Designing a minibinder against a putative Aeoliella acetyltransferase

The target is a putative acetyltransferase from Aeoliella, or possibly one domain of it.

Target sequence: MSEITIRQVDLANPKEVEALVAMIDAYAQHEMGGGRPLPTEVREVLGERFAAHPASLAWIAWLDDQPVGGLVAFWCFSTFSARSRINIHDISVVDGHRNQGIGRKLIEAVEDYARRTDCCSITLEVRGDNLRGRHLYQKCGFQGPTDWSPPESMVFWKKSLS

Starting binder sequence: MLKYLKAYAIRLLNLREMVKSLPPDSPLLQEIKNAGKRIEKRLKKFEKEAEGEGVDKEEFKELKKIVKERLKELFEAISEKEKEFKKQ

Predicted structure:
Amino acid sequence: MSEITIRQVDLANPKEVEALVAMIDAYAQHEMGGGRPLPTEVREVLGERFAAHPASLAWIAWLDDQPVGGLVAFWCFSTFSARSRINIHDISVVDGHRNQGIGRKLIEAVEDYARRTDCCSITLEVRGDNLRGRHLYQKCGFQGPTDWSPPESMVFWKKSLS
Amino acid sequence: MLKYLKAYAIRLLNLREMVKSLPPDSPLLQEIKNAGKRIEKRLKKFEKEAEGEGVDKEEFKELKKIVKERLKELFEAISEKEKEFKKQ
């Protein structure tokens, strides 16, 4: 039976990086991502520039050989803890594969990596009108302010890992 | 292939700087070592592909030289950190 596997993107593997780029471009076309594709000039260099960037991290959810979800993250630093942390920049799940726990599995993969690499926390920014994302992140243990003004503003949420 | 070789050359410099800033007992040192090994393995696959048509062989030769040198520098920096750890 087909099952979902989460794998960290090998930035040295162009096929995996280009699969990630395709996921990002598909998300950009989604209503929550802005409703239009990435500009051509961005799409053409995103893979190589992401692979070159010092802080880049990513995971893909695979159904067999088909990407069905993605997570983009970056290394960051916590001044109050003087320790590393990981900021989740994007999470997306392909339409038709939602409600299968893929978003949670992606978050769990980055959390496991953050714990293995001695990060003090993982963080993200969430829009007040992103009700699905808020529910997912709260269930995964992220905490933060709930006062959005205006409703589309972004708020910083954090999960402490000790 | 050539655009990813350029990316690896840049990434290897950044990884070396990360190694220099990390404490000797950081678990990130092994992750960086593994990333370097993956780039090294990918370079060998690209060498096979560069034997084919449609590849600027002179540019490939230049980039390969840079990537190999930077791999060496990365592994040397990691080795120096490993020595520091053993002395504690």

All structures and binding effects described here are computed predictions, not measurements.

1. What happens with glutamine in place of the binder's Ile10, tryptophan in place of Asn14 and phenylalanine in place of Arg38? Ile10 and Asn14, on helix 1, touch the target's Ala52 and Pro54 respectively, while Arg38, on helix 2, forms a salt bridge with target Asp10. Prediction: The mutant binds far more weakly than the starting design and has no reliable docked position. Losing the charge pair may matter, but any of the three substitutions could be responsible.

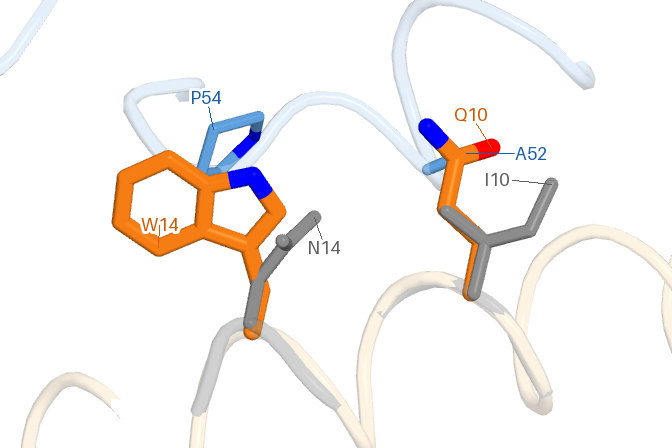
Tryptophan at binder position 14 and glutamine at 10, overlaid on the earlier pose near target Ala52 and Pro54, with old side chains gray, new ones orange and target residues blue. Only one of the repeated predictions is pictured each time, with dashes for its possible hydrogen bonds; some don't hold up in repeat predictions, and the text doesn't count them.

2. How does the binder fare with glutamate in place of Arg42 and leucine in place of Phe46, both on helix 2? Arg42 hydrogen-bonds to the backbone of target Ala12 and lies along the loop from Ala12 to Pro14. Phe46 also meets that proline. Prediction: Binding weakens sharply, and the model cannot place the binder with certainty. Glutamate cannot donate arginine's hydrogen bond and leucine offers less surface than phenylalanine, so both may contribute.

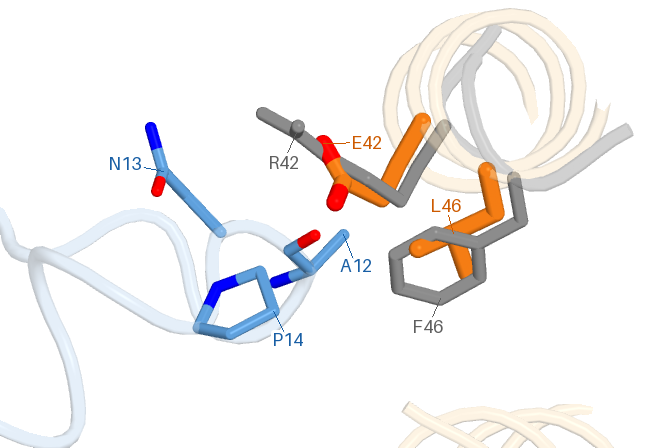
Glutamate at binder position 42 and leucine at 46, beside target Ala12, Asn13 and Pro14.

3. What about tryptophan in place of Lys3 and lysine in place of Tyr4, early in the binder's helix 1? Lys3 forms a salt bridge with target Glu48. Tyr4 nestles among the target's Pro14, Val17, Gly47, Glu48 and Ala51 and hydrogen-bonds to Glu18. Prediction: The pair greatly weakens binding, leaving no dependable pose. A flexible, charged lysine is probably a poor replacement for a ring with so many neighbors, and tryptophan cannot make a salt bridge.

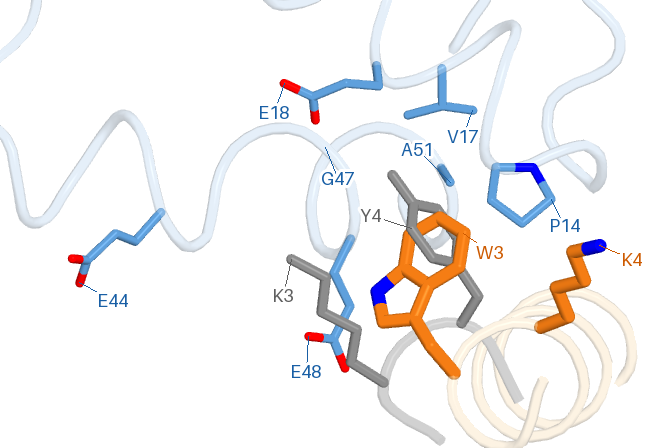
Tryptophan at binder position 3 and lysine at 4, with target residues including Val17, Glu18 and Glu48.

4. What follows from serine in place of the binder's Ile10 and histidine in place of Arg42? The isoleucine covers target Ala52, and the arginine reaches the backbone of target Ala12. Prediction: Binding is much weaker, with no well-defined complex. Histidine may be too short to reach that backbone, while serine gives up most of a nonpolar side chain.

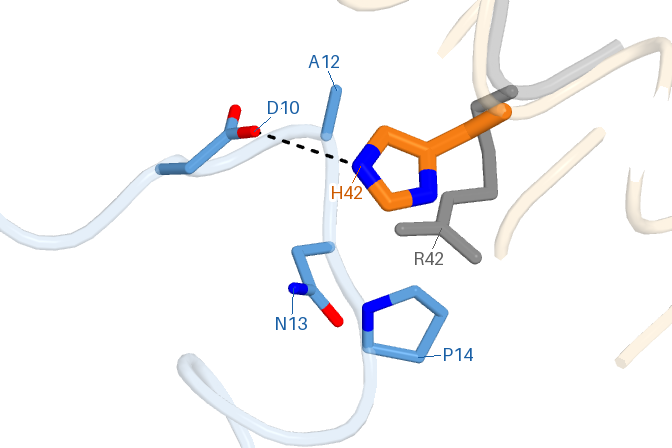
Histidine at binder position 42, near target Asp10, Ala12, Asn13 and Pro14.

5. What does glutamine in place of Leu15 do? This leucine on the binder's helix 1 has no consistent contact with the target. Prediction: The substitution strengthens binding, and the mutant becomes the best design so far. Gln15 reaches target Pro54. Nearby, binder Arg11 gains contact with that proline and a hydrogen bond to the backbone of target Ala51, which binder Ala7 now touches too. Although binder Leu28 loses target Thr117, helix 1 appears better seated, perhaps because an amide suits the loop's exposed backbone.

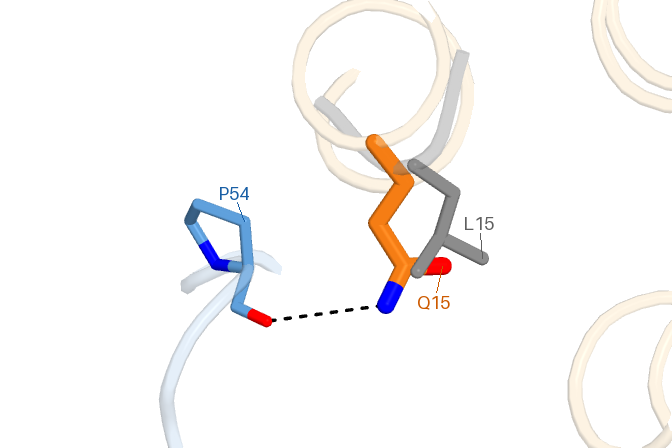
Glutamine at binder position 15, beside target Pro54.

6. What is the effect of proline in place of the binder's Arg38, the salt-bridge partner of target Asp10? Prediction: This single substitution weakens binding drastically, and no convincing pose remains. Proline removes the charge and also tends to disrupt helices, so the damage could come from the lost bridge, a distorted helix 2, or both.

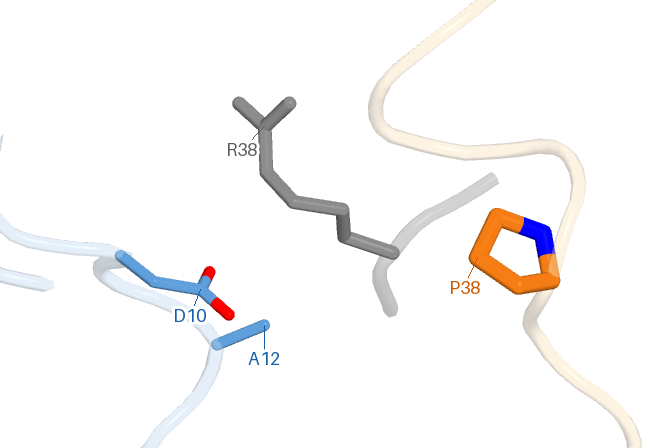
Proline at binder position 38, overlaid on the earlier pose near target Asp10 and Ala12.

7. How does tyrosine in place of the binder's Lys3 combine with isoleucine in place of Arg42? Lys3 pairs with target Glu48, and Arg42 hydrogen-bonds to the backbone of target Ala12. Prediction: The mutant binds far more weakly than the best design so far, and its placement is uncertain. Tyrosine lacks the charge and isoleucine's side chain cannot hydrogen-bond, so two polar anchors are probably lost together.

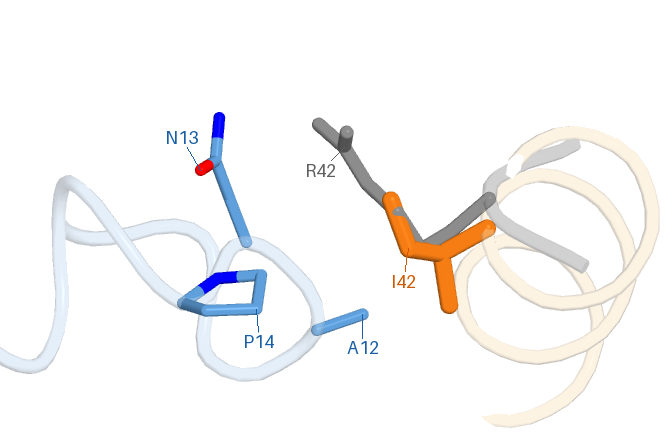
Isoleucine at binder position 42, next to target Ala12, Asn13 and Pro14.

8. What comes of valine in place of the binder's Ile10 and leucine in place of Glu31? Ile10 touches target Ala52, while Glu31, on helix 2, rests against the target's Tyr113 and Thr117. Prediction: Together they weaken binding. Val10 keeps its partner, but Leu31 retains only Tyr113. Other contacts shift both ways: binder Leu28 regains target Thr117, for example, while binder Pro27 loses target Asp118. Leucine may be a poor match for this partly polar patch.

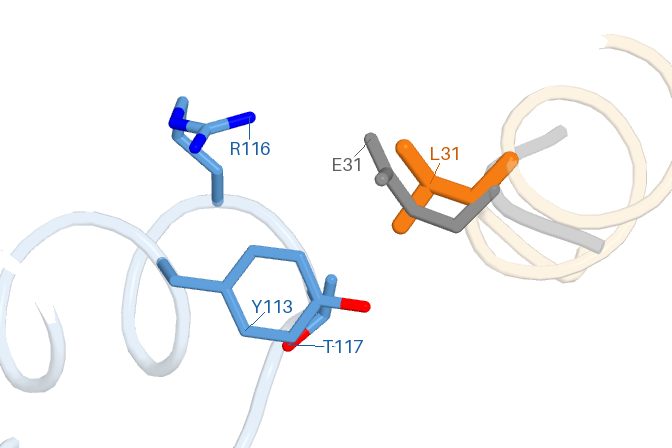
Leucine at binder position 31, with target Tyr113, Arg116 and Thr117.

9. And what does valine in place of the binder's Ile10, opposite target Ala52, do alone? Prediction: Binding is essentially unchanged, and the design keeps isoleucine. Valine still covers Ala52, though binder Ala7 loses touch with target Ala51. Either branched nonpolar residue seems adequate here, which points to Leu31 as the likelier problem in the previous mutant.

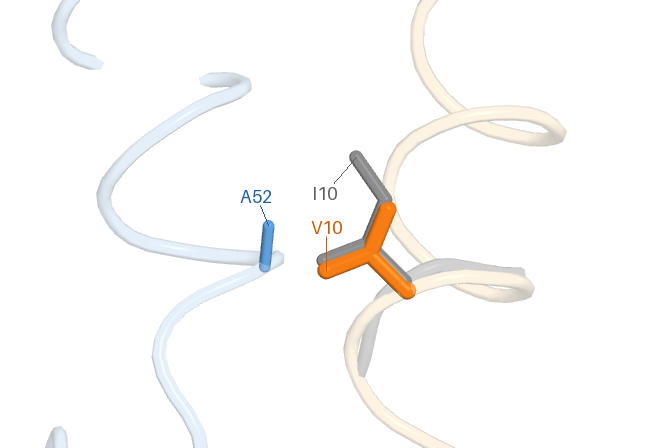
Valine at binder position 10, facing target Ala52.

10. What happens with glycine in place of Asn14 and tryptophan in place of Met18, both on the binder's helix 1? Asn14 touches target Pro54, and Met18 touches target Trp75. Prediction: Binding strengthens, and both substitutions are carried forward. Gly14 only grazes Pro54, while Trp18 keeps the contact with Trp75. No new partners explain the gain. Removing a side chain may make room beside the proline, or the two tryptophans may fit well together.

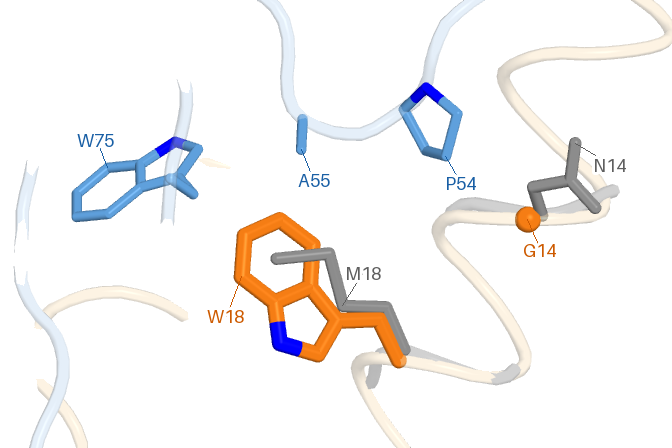
Glycine at binder position 14 and tryptophan at 18, near target Pro54, Ala55 and Trp75.

11. What about methionine in place of Leu28 and tryptophan in place of Phe46, on the binder's helix 2? Leu28 lies against target Trp75, and Phe46 against target Pro14. Prediction: This pair strengthens binding and gives the new best design so far. Met28 spans the target's Trp75 and Thr117, and Trp46 stays on Pro14. Binder Tyr8 adds a hydrogen bond to the backbone of target Leu11, while binder Arg42 loses Pro14. A longer, flexible chain and a broader ring plausibly cover more surface, though their shares cannot be separated.

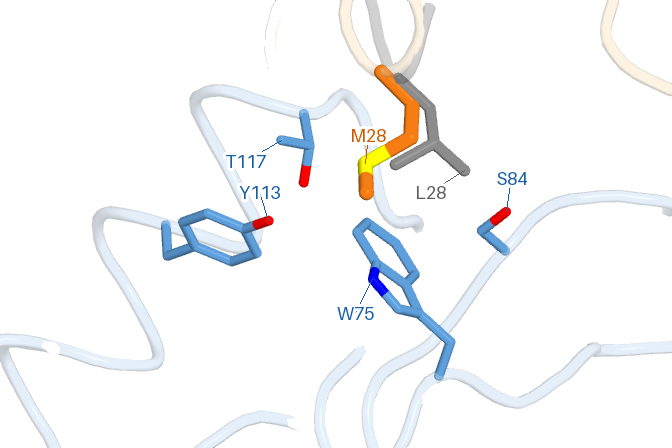
Methionine at binder position 28, with target Trp75, Ser84, Tyr113 and Thr117.

12. How does the binder respond to tyrosine in place of both Arg11 and Arg38? Arg11, on helix 1, lies against the target's Ala52 and Pro54 and hydrogen-bonds to Ser56 and the backbones of Ala51, Ala52 and His53. Arg38 pairs with target Asp10. Prediction: Binding falls steeply, and no trustworthy pose emerges. Tyrosine's lone hydroxyl is unlikely to reproduce either the branching hydrogen bonds of Arg11 or the charge pairing of Arg38.

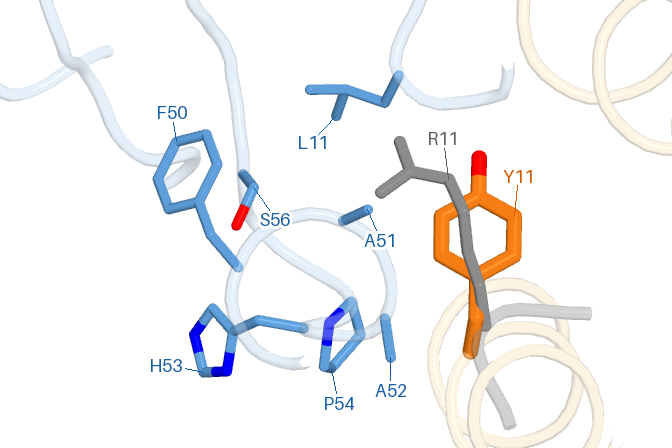
Tyrosine at binder position 11, by target residues including Ala51, His53, Pro54 and Ser56.

13. What results from arginine in place of the binder's Lys6, methionine in place of Trp18 and arginine in place of Lys87? Trp18 touches target Trp75, while the lysines, on helices 1 and 3, make no lasting contact with the target. Prediction: The mutant binds more strongly, and all three substitutions stay. The restored Met18 reaches the target's Pro54 as well as Trp75, and binder Arg38 nestles against target Asp10. Neither new arginine engages the target consistently, so methionine's flexibility is a plausible but unproven explanation. Tryptophan at 18 seems unnecessary.

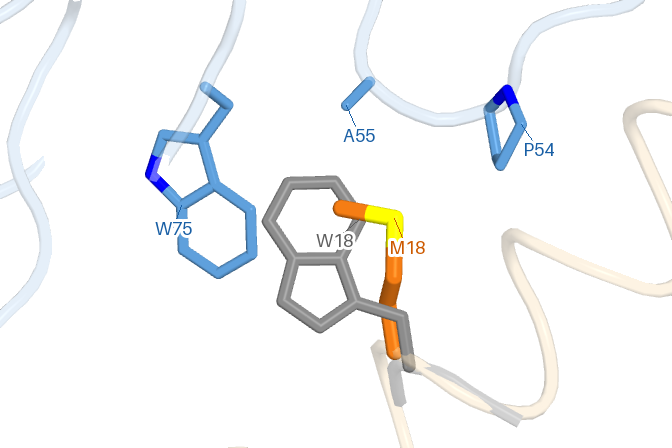
Methionine at binder position 18, near target Pro54, Ala55 and Trp75.

14. What do methionine in place of the binder's Glu31 and histidine in place of Arg38 do? In the best design so far, Glu31 touches target Tyr113 and forms a salt bridge with target Arg116, while Arg38 forms one with target Asp10. Prediction: They weaken binding severely. Met31 touches the target's Tyr113 and Thr117, and His38 hydrogen-bonds to Asp10, but both salt bridges disappear, as does binder Leu22's contact with target Trp75. Neutral contacts apparently cannot make up for the two charge pairs.

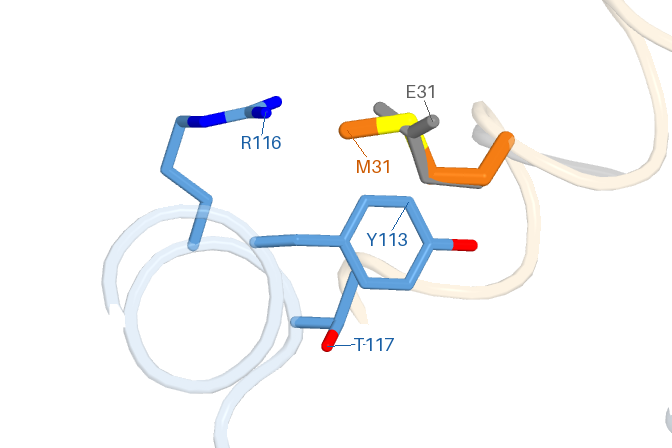
Methionine at binder position 31, with target Tyr113, Arg116 and Thr117.

15. What changes with glutamine in place of the binder's Glu17, glutamine in place of Ala35 and isoleucine in place of Val55? These sit on helix 1, helix 2 and a loop, respectively, and none regularly touches the target. Prediction: Binding stays about the same, and the substitutions are not kept. Gln35 just brushes target Leu11, the other two remain out of contact, and binder Arg38 fits less closely against target Asp10. These positions probably contribute little to the interface.

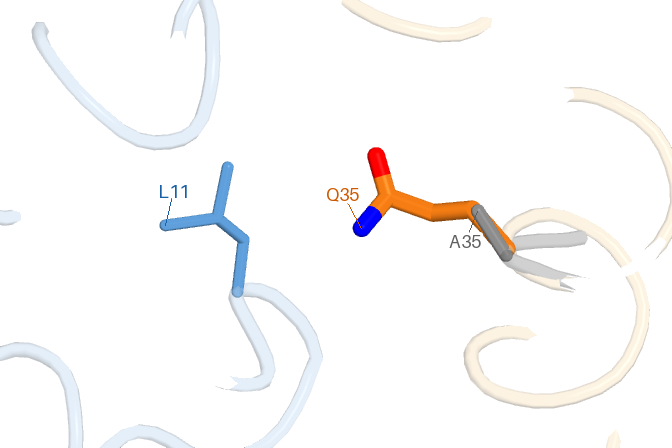
Glutamine at binder position 35, near target Leu11.

16. How about proline in place of the binder's Met18, alanine in place of Pro27 and isoleucine in place of Glu31? Met18 touches the target's Pro54 and Trp75. Pro27, early in helix 2, meets target Thr117 and Asp118, and Glu31 pairs with target Arg116. Prediction: Binding is far weaker, and the model settles on no clear arrangement. Proline may distort helix 1 and isoleucine cannot form a salt bridge, but no single substitution can be blamed.

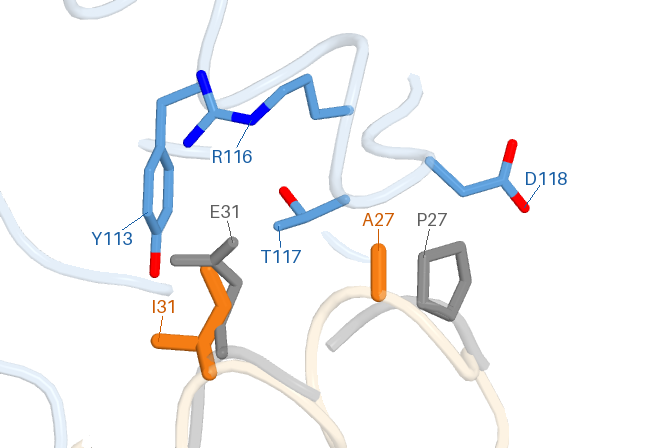
Isoleucine at binder position 31 and alanine at 27, overlaid on the earlier pose near target Tyr113, Arg116, Thr117 and Asp118.

17. What is the effect of leucine in place of the binder's Gln15 and alanine in place of Glu31? Gln15 now hydrogen-bonds to the backbone of target Pro54, and Glu31 touches target Tyr113 while pairing with Arg116. Prediction: The combination weakens binding. Leu15 still touches Pro54 but without the hydrogen bond, and Ala31 only skims the target's Tyr113 and Thr117. Binder Arg11 also loses hydrogen bonds to the backbones of target Ala51 and Ser56. This fits the earlier suggestion that glutamine helps seat helix 1, although the lost salt bridge may count too.

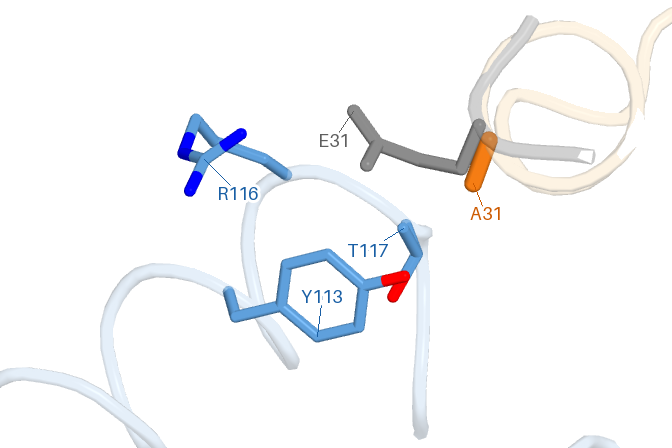
Alanine at binder position 31, with target Tyr113, Arg116 and Thr117.

The best design overall is mutant 13, which is confidently modelled in complex and predicted to bind far more strongly than the start. It differs from the starting binder at Arg6, Gly14, Gln15, Met28, Trp46 and Arg87.

Final binder sequence: MLKYLRAYAIRLLGQREMVKSLPPDSPMLQEIKNAGKRIEKRLKKWEKEAEGEGVDKEEFKELKKIVKERLKELFEAISEKEKEFKRQ

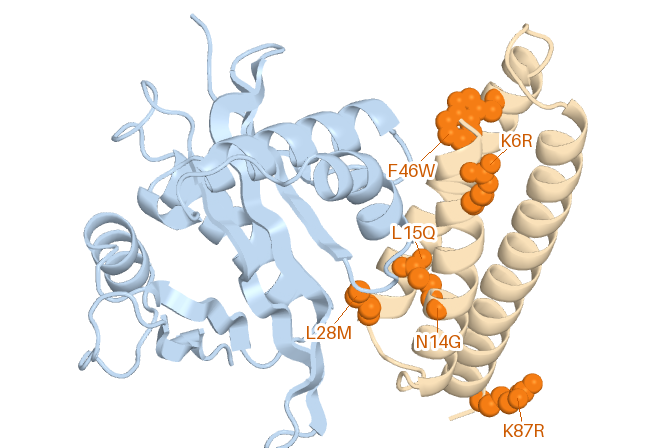
The whole final complex, with the target pale blue, the binder pale orange and side chains that differ from the start as orange spheres.

So what does this target want? The predictions favor a binder with complementary charges: Lys3 for the target's Glu48, Glu31 for its Arg116 and Arg38 for its Asp10. They also favor hydrogen-bond donors facing exposed target backbone, with the binder's Arg11 and Gln15 along the target's Ala51 to Ser56, and its Tyr8 and Arg42 at the loop around target Ala12.

For close packing, the predictions favor aromatic rings at binder positions 4 and 46 around target Pro14, isoleucine or valine at 10 against target Ala52, and flexible methionines at 18 and 28 against target Trp75. Glycine is accommodated at binder position 14, beside target Pro54.

They argue against putting proline within the binding helices, trading charge pairs for neutral side chains, and replacing the binder's Tyr4, Arg11 or Arg42. Most of these lessons come from combined substitutions, so the clearest evidence at single positions is the predicted gain with glutamine at 15, the tolerance of valine at 10 and the large predicted loss with proline at 38.